Shaping a nanobody against a HigA antidote protein

A site built from helices and loops presents a mix of nonpolar side chains, charges and exposed backbone. A binder must fit that uneven surface while compensating for the water it strips from polar groups. Here the target is a HigA-family addiction module antidote protein from Chryseobacterium, and the binder is a nanobody. All structures and binding effects below are computed, not measured in a laboratory.

Target sequence: MKPLVRAIKHNTHPGEILLNQIVKANNLTVDKAAKHLGITRPTLSNIVNGKSAITPIMAIRISKVFGGNPAFWIRLQSAFDLRKAEQEFEEEHIELNKFEYA

Starting nanobody: QLQLVESGGGLVQAGGSLRLSCTASGFSYTMGWFRQGPGKEREFVASINRKGSSTYYADSVKGRFTISRDNAKNTLYLQMNSLKSEDTAVYYCATSFIEGLLPDEPDWYAYWGKGTRVTVSS

Predicted starting complex, target first:
């Protein structure tokens, strides 16, 4: 059995949540938030625009700077990645058979 | 930074009632209560979505505890009735930035309070 995650919007990238709930919520620009996180502005911009993943190291940086649980970001990213992969797999129409155990 | 401050804990006799509050400094979707008794792992107690339309309870508290929230005050409540000695624990408030999570998995909660102690005497 797998945990089922339901975001407010289907396939919302974790970066959008970071932008809205952390960066904007603290009245920061992307540039200033990047400085707090010890990364470049283009690096953070790629994350909040959904072009790059929130890596485990980035989850730690977010939590060290802005508080909170780094596991949340990791879970959120993993759920997004799995849902995206499920959609791509469905579109490819690959046929697989269950392995038969003795 | 989002902060959660629990209050309302204390000493109460078995069979009594107590109401916990948790004030959040920012926006939250799903909110929940967890507790950790002496020598035990933290366990899920109850959760509520932003609208208040979906609530979940651990089997051990169903019928005795009621979770609610007041979004105008950014406050989460837990009404605890018919308290038992096994309800003795530190109670933690937690929030998430999403809905539709598995409410009893702590890793789905982004921020946690420091807890308020509840002691139920015989």
């Amino acid at each position: 059995m797998k945990p089922l995650v339901r975001a407010i919007k289907h396939n919302t990238h974790p970066g959008e949540i970071l932008l809205n709930q952390i960066v904007k919520a603290n009245n920061l620009t992307v540039d200033k938030a990047a400085k707090h996180l010890g990364i470049t502005r283009p690096t953070l911009s790629n994350i909040v625009n959904g072009k790059s993943a929130i890596t485990p190291i980035m989850a730690i940086r977010i939590s060290k700077v802005f508080g909170g649980n780094p596991a949340f970001w990791i879970r959120l990213q993993s759920a997004f990645d799995l849902r995206k992969a499920e959609q791509e797999f469905e579109e490819e129409h690959i046929e697989l058979n269950k392995f038969e155990y003795a | 930074q989002l902060q959660l401050v629990e209050s309302g804990g204390g000493l109460v006799q078995a069979g009594g009632s107590l109401r916990l509050s948790c004030t959040a400094s920012g926006f939250s979707y799903t909110m929940g209560w967890f507790r950790q008794g002496p020598g035990k792992e933290r366990e899920f107690v109850a959760s509520i979505n932003r609208k208040g339309s979906s609530t979940y309870y651990a089997d051990s508290v169903k019928g005795r505890f009621t979770i609610s929230r007041d979004n105008a005050k950014n406050t989460l409540y837990l009404q605890m009735n018919s308290l038992k000695s096994e309800d003795t624990a530190v109670y933690y408030c937690a929030t998430s930035f999403i809905e539709g999570l598995l409410p009893d998995e702590p890793d789905w909660y982004a921020y946690w309070g420091k807890g308020t102690r509840v002691t139920v005497s015989s």

Numbering runs sequentially along each chain, not by an antibody convention. Every mutation is in the binder, and each step is compared with the parent sequence, the best design so far.

1. Combining p.Phe27Trp, p.Ser96Thr, p.Asp107Asn and p.Tyr111His is predicted to strongly disfavor binding. In the parent, binder Asp107 forms a salt bridge with target Arg75, and binder Tyr111 hydrogen-bonds to the backbone of target Phe66 and Gly67. Asparagine lacks the charge and histidine has less reach, but the variant cannot be placed reliably and no single mutation can be blamed. The set is dropped.

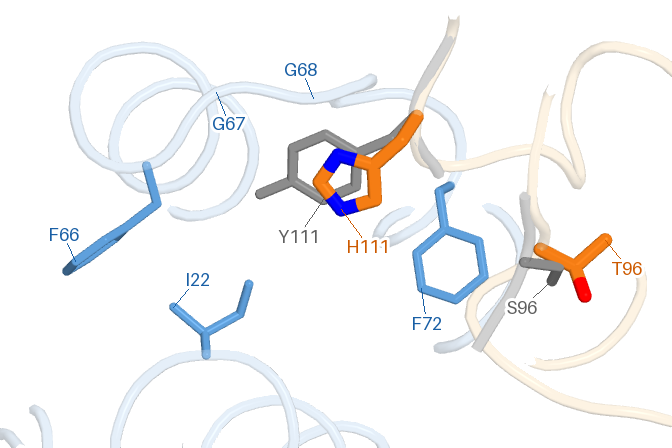
Mutations p.Tyr111His and p.Ser96Thr are overlaid on the parent pose, with old side chains gray, new ones orange, and target Ile22, Phe66, Gly67, Gly68 and Phe72 blue. These views use one predicted model apiece and draw its polar contacts as dashes; some don't hold up in repeat predictions, and the text doesn't count them.

2. Relative to the parent sequence, p.Gly100Leu is predicted to benefit binding. The glycine grazes target Val5 and Arg6, and the leucine only grazes Ala7 and Ile8. Its neighbors change more: binder Leu101 gains a backbone hydrogen bond with target Ala7 and packing against Ile8, while binder Ile98 trades target Leu76 for Ile8. Replacing flexible glycine may settle the binder loop alongside the target's N-terminal segment. The mutation is kept.

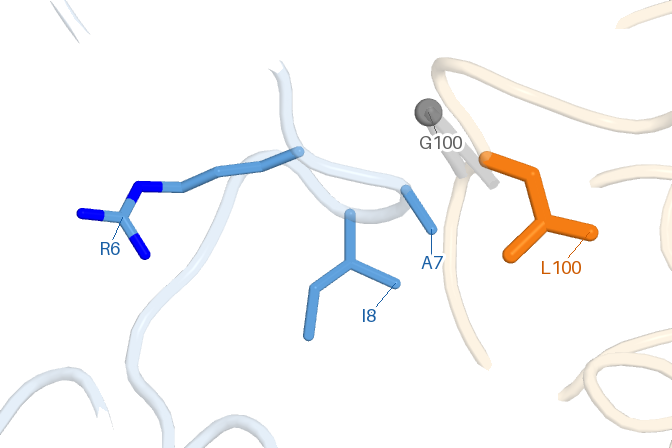
Mutation p.Gly100Leu is shown beside target Arg6, Ala7 and Ile8.

3. The computed binding call for p.Tyr29Ser, p.Pro103Ala, p.Asp104Tyr and p.Ala110Ile together is a gain. Binder Ile110 keeps alanine's backbone hydrogen bond with target Asn69 and extends its packing from Phe72 to Gly68 and Trp73 as well. The other new residues make no lasting contact. Binder Phe27 settles against target Gln21, while binder Phe97 loses target Trp73 and binder Tyr111 loses its bond to target Gly67. Fuller nonpolar packing at 110 is a plausible cause, though not isolated. All four are carried forward.

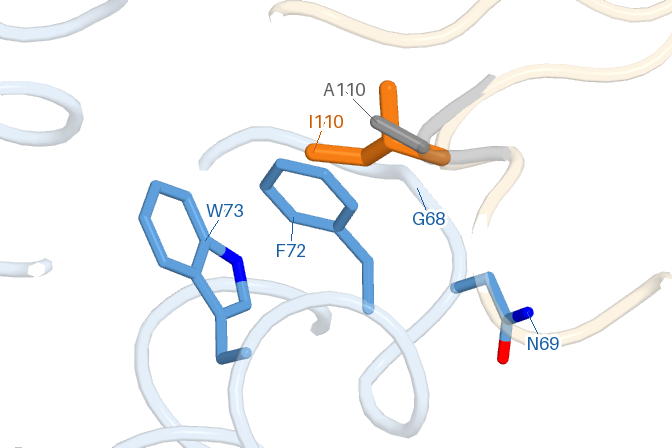
Mutation p.Ala110Ile is shown with target Gly68, Asn69, Phe72 and Trp73.

4. Introducing p.Phe27Leu, p.Leu100Lys, p.Leu101Val and p.Tyr109Ser strongly disfavors predicted binding. In the parent, binder Leu101 lies along target Ala7, Ile8 and Lys9, and binder Tyr109 bonds through its backbone to target Asn69. Several parts of the interface may be disturbed at once, but no dependable complex emerges to show which. The parent stands.

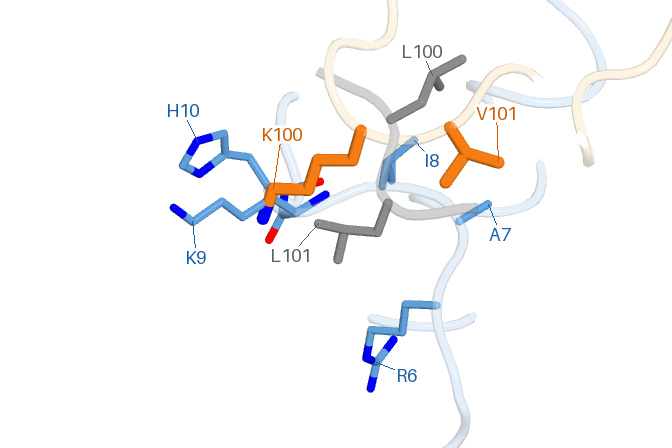
Mutations p.Leu101Val and p.Leu100Lys are overlaid on the parent pose beside target Arg6 through His10.

5. Compared with the parent sequence, p.Leu101Glu is expected to be about neutral for binding. Glutamate preserves both the backbone hydrogen bond with target Ala7 and the packing along Ala7, Ile8 and Lys9. Backbone pairing needs no particular side chain, which may explain why a charge is tolerated here. Leucine stays.

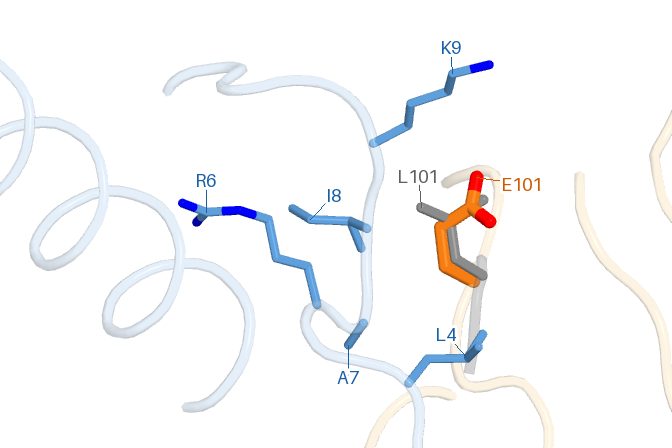
Mutation p.Leu101Glu is shown with target Leu4 and Arg6 through Lys9.

6. The modelled call for p.Ser96Tyr, p.Leu102Trp, p.Glu105Lys and p.Ile110Trp is a large loss of binding. Binder Glu105 normally pairs with target Arg75, which lysine would repel, and the bulky rings could crowd the approach to target Ala7 and Phe72. With no trustworthy structure for the variant, these remain possibilities. None is kept.

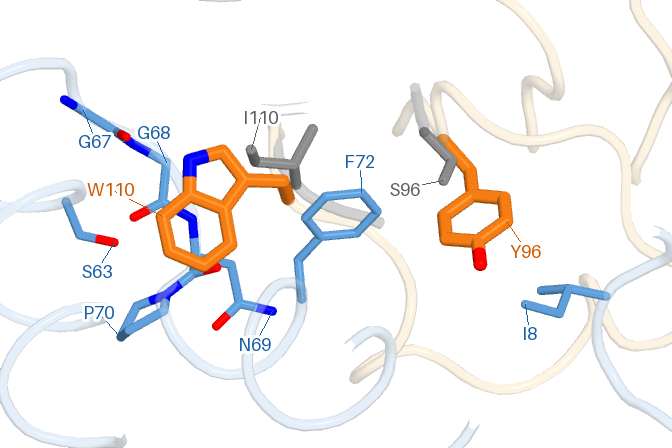
Mutations p.Ile110Trp and p.Ser96Tyr are overlaid on the parent pose near target Gly68, Asn69 and Phe72.

7. On its own, p.Ser96Met is predicted to disfavor binding sharply. Binder Ser96 only brushes target Phe72, yet methionine leaves the binding mode unresolved. A lightly contacting residue can still occupy a tight space, and this one may have little room to grow. Serine remains.

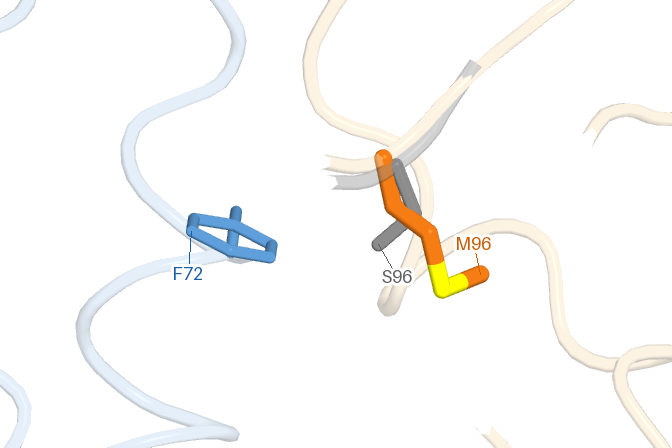
Mutation p.Ser96Met is overlaid on the parent pose beside target Phe72.

8. Against the parent sequence, p.Leu102Val is predicted to be roughly neutral. Valine gives up leucine's packing on target Val5 and Arg6 but retains the contact and backbone hydrogen bond with Ala7. As at position 101, the main chain seems to matter most. The parent is unchanged.

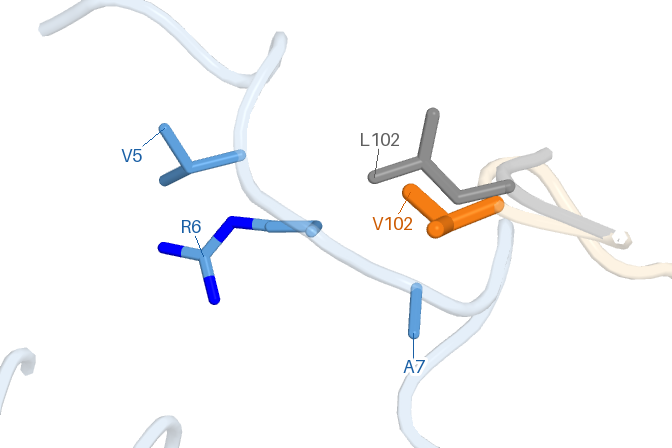
Mutation p.Leu102Val is shown with target Val5, Arg6 and Ala7.

9. The predicted binding call for p.Trp108His is a large loss. Binder Trp108 spans target Ala7 and Ile8 in the loop and Arg75, Leu76 and Ala79 in the helix. Histidine merely skims target Phe72 and Arg75, and binder Ile98 loses its hold on target Phe72. The smaller, more polar ring apparently cannot bridge the two surfaces, and tryptophan stays.

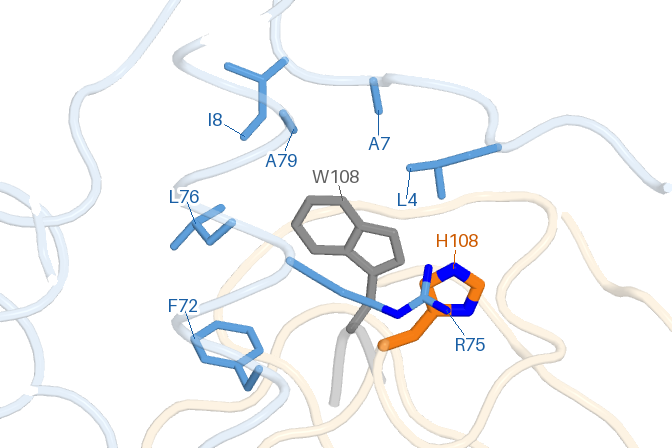
Mutation p.Trp108His is shown among target Ala7, Ile8, Phe72, Arg75, Leu76 and Ala79.

10. Within the binding loop, p.Phe97Ser is computed to strongly disfavor binding. Binder Phe97 rests against target Ile17, Gln21, Ile22 and Phe72, a mostly nonpolar patch. Serine is probably too small and polar to cover it, and the variant finds no convincing placement. It is discarded.

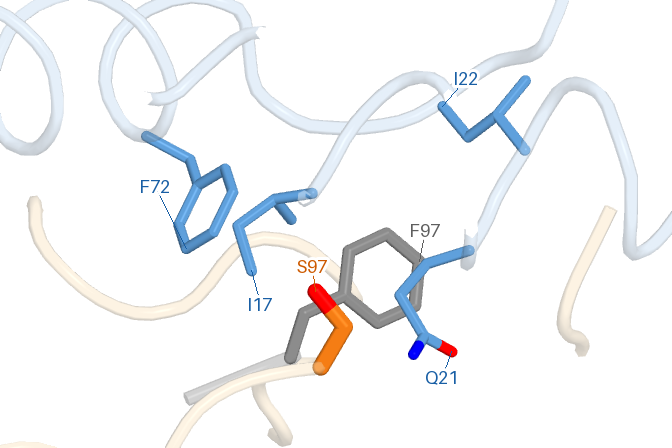
Mutation p.Phe97Ser is overlaid on the parent pose with target Ile17, Gln21, Ile22 and Phe72.

11. Relative to the parent sequence, p.Tyr109Val is expected to be highly detrimental. The backbone bond to target Asn69 survives, and binder Phe97 regains target Trp73. However, binder Ile98 loses target Ile8, and binder Leu101 loses its bond to target Ala7 and its packing on Lys9. Tyrosine, which is retained, may support the shape of the binder loop.

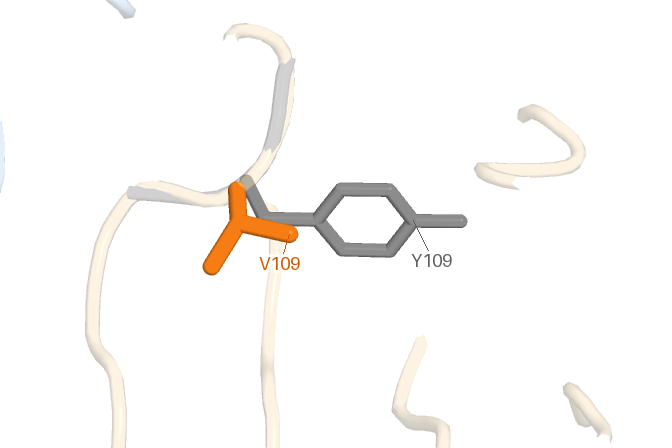
Mutation p.Tyr109Val is shown with no target residue near enough to draw.

12. The computed call for p.Phe97Gln is a large loss of binding. Glutamine is longer than serine, yet it too yields no reliable complex. This suggests that the patch around target Ile17, Ile22 and Phe72 needs a broad nonpolar face as well as reach. Phenylalanine stays.

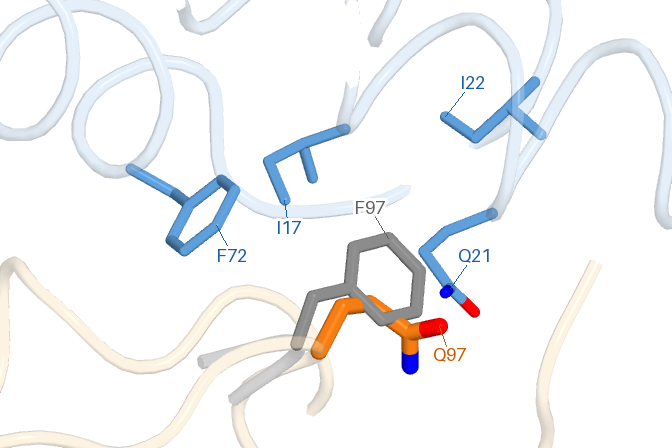
Mutation p.Phe97Gln is overlaid on the parent pose with target Ile17, Gln21, Ile22 and Phe72.

13. Introducing p.Asp107Tyr heavily disfavors modelled binding. Tyrosine still leans on target Arg75 but loses aspartate's salt bridge to it, its packing on Ala71 and its backbone bond with Phe72. The salt bridge from binder Glu105 and the backbone bond from binder Tyr109 also go, despite a new contact between binder Glu99 and target Lys9. The compact acid appears to organize this region and is retained.

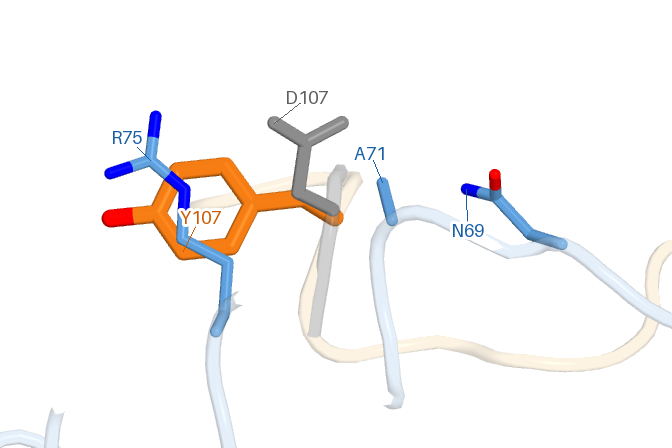
Mutation p.Asp107Tyr is shown with target Asn69, Ala71 and Arg75.

14. Together, p.Phe97His, p.Ile98Val, p.Leu102Val and p.Glu105Gln are predicted to be very detrimental. The set puts a polar ring on the target's nonpolar patch, shortens its neighbor and removes a charge facing target Arg75. No credible arrangement results. Binder Val102 is tolerated alone, so suspicion falls on the other three. All are dropped.

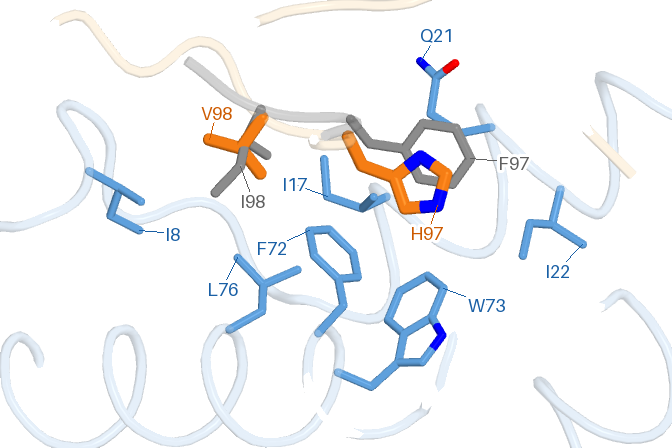
Mutations p.Ile98Val and p.Phe97His are overlaid on the parent pose near target Ile8, Ile17, Ile22, Phe72 and Leu76.

15. The predicted call for p.Phe27Tyr, p.Ser96Gly, p.Leu100Val and p.Ile110Arg is a large loss of binding. Arginine brings a charge to where binder Ile110 meets target Phe72 and Trp73, and glycine may loosen the loop. The variant's position is too uncertain to confirm either idea, and the parent stands.

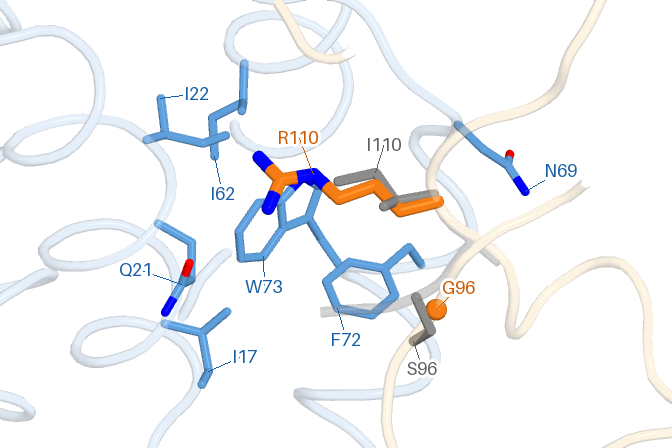
Mutations p.Ile110Arg and p.Ser96Gly are overlaid on the parent pose near target Ile22, Asn69, Phe72 and Trp73.

16. Within the binding loop, p.Ile98Tyr is expected to strongly disfavor binding. In the current parent, binder Ile98 nestles among target Ile8, Ile17, Phe72 and, once again, Leu76. Tyrosine's ring and hydroxyl may not fit this nonpolar space, and no well-defined complex is obtained. Isoleucine remains.

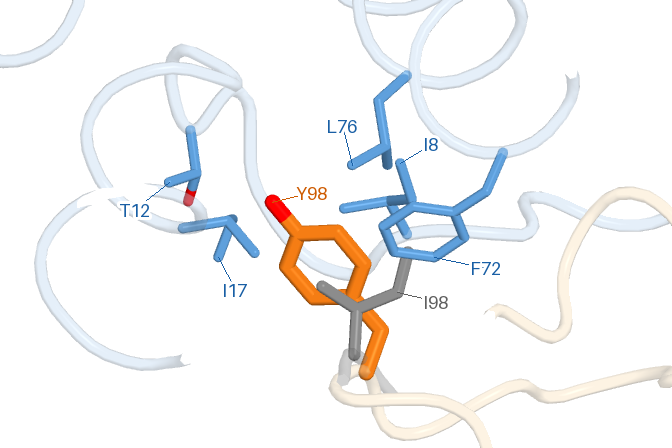
Mutation p.Ile98Tyr is shown with target Ile8, Thr12, Ile17, Phe72 and Leu76.

17. Relative to the parent sequence, p.Ser28Thr is predicted to be beneficial for binding. Neither residue touches the target consistently, so the contacts do not explain the gain. The mutation is carried forward.

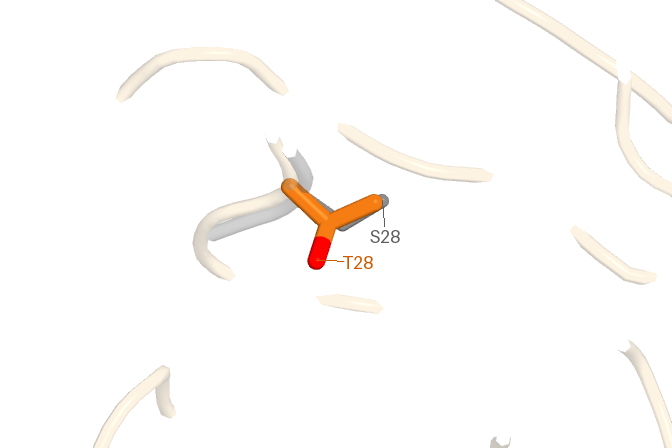
Mutation p.Ser28Thr is shown with no target residue near enough to draw.

18. The modelled binding call for p.Leu100Lys is a large loss. Leucine's light touch on target Ala7 and Ile8 becomes a light touch on Arg6. Binder Tyr104 gains target Leu4, but binder Leu101 loses its bond to target Ala7, and binder Phe27 and Ile98 leave target Gln21 and Ile17, respectively. A positive charge near target Arg6 may unsettle the loop pairing. Leucine stays.

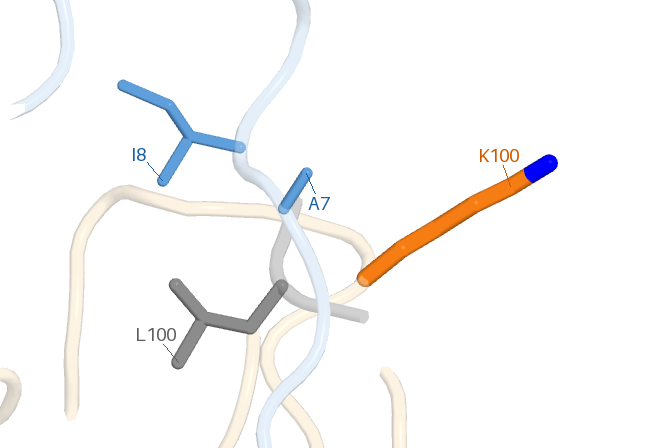
Mutation p.Leu100Lys is shown beside target Ala7 and Ile8.

19. Introducing p.Trp108Glu is predicted to strongly disfavor binding. Glutamate forms a salt bridge with target Arg75 but surrenders tryptophan's contacts with Ala7, Ile8, Leu76 and Ala79. Binder Leu101 also loses its backbone bond and its packing on target Ile8 and Lys9. An added charge pair seems unable to replace the broad indole surface, and the mutation is dropped.

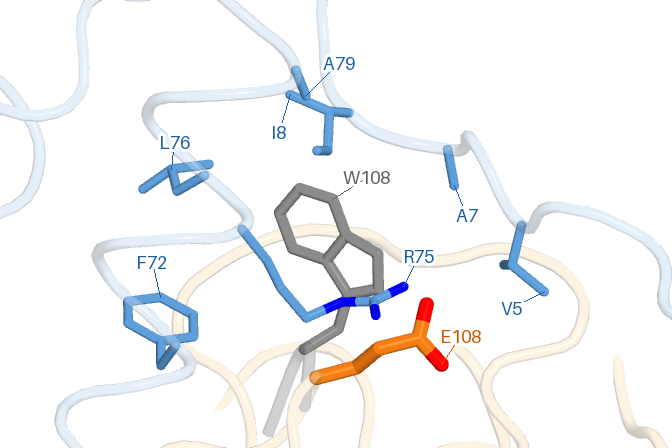
Mutation p.Trp108Glu is shown among target Ala7, Ile8, Arg75, Leu76 and Ala79.

The best design comes from step 17 and carries p.Ser28Thr, p.Tyr29Ser, p.Gly100Leu, p.Pro103Ala, p.Asp104Tyr and p.Ala110Ile. Its predicted binding is far better than that of the start, and its interface is modelled with confidence.

Final nanobody: QLQLVESGGGLVQAGGSLRLSCTASGFTSTMGWFRQGPGKEREFVASINRKGSSTYYADSVKGRFTISRDNAKNTLYLQMNSLKSEDTAVYYCATSFIELLLAYEPDWYIYWGKGTRVTVSS

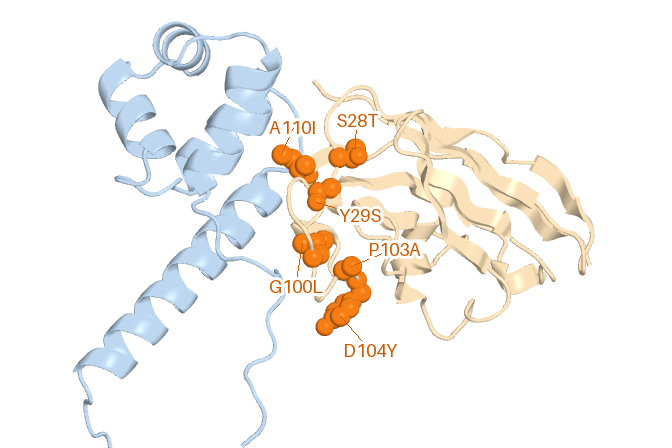
The final complex is shown with the target pale blue, the binder pale orange, and side chains that differ from the start as orange spheres.

For this target, the predictions favor a closely fitted nonpolar core. Binder Phe97 covers the patch around target Ile17, Ile22 and Phe72, binder Ile98 and Ile110 add aliphatic packing on the same phenylalanine, and binder Trp108 links the target's N-terminal segment to its helix. Beside this core, they favor a small acid at binder 107 facing target Arg75. Binder Glu105 joins that pairing, although it is never tested alone.

Backbone hydrogen bonds hold the edges, from binder 101 and 102 to target Ala7 and from binder 109 and 110 to target Asn69, while binder Tyr111 reaches the backbone of target Phe66. Binder positions 101 and 102 tolerate some side-chain change, whereas the predictions prefer binder Ser96, Leu100 and Tyr109 despite their sparse side-chain contacts, possibly for loop shape. They argue against polar replacements at 97 and 108, extra bulk at 96 and 98, a positive charge at 100, and trading the acid at 107 for an aromatic ring.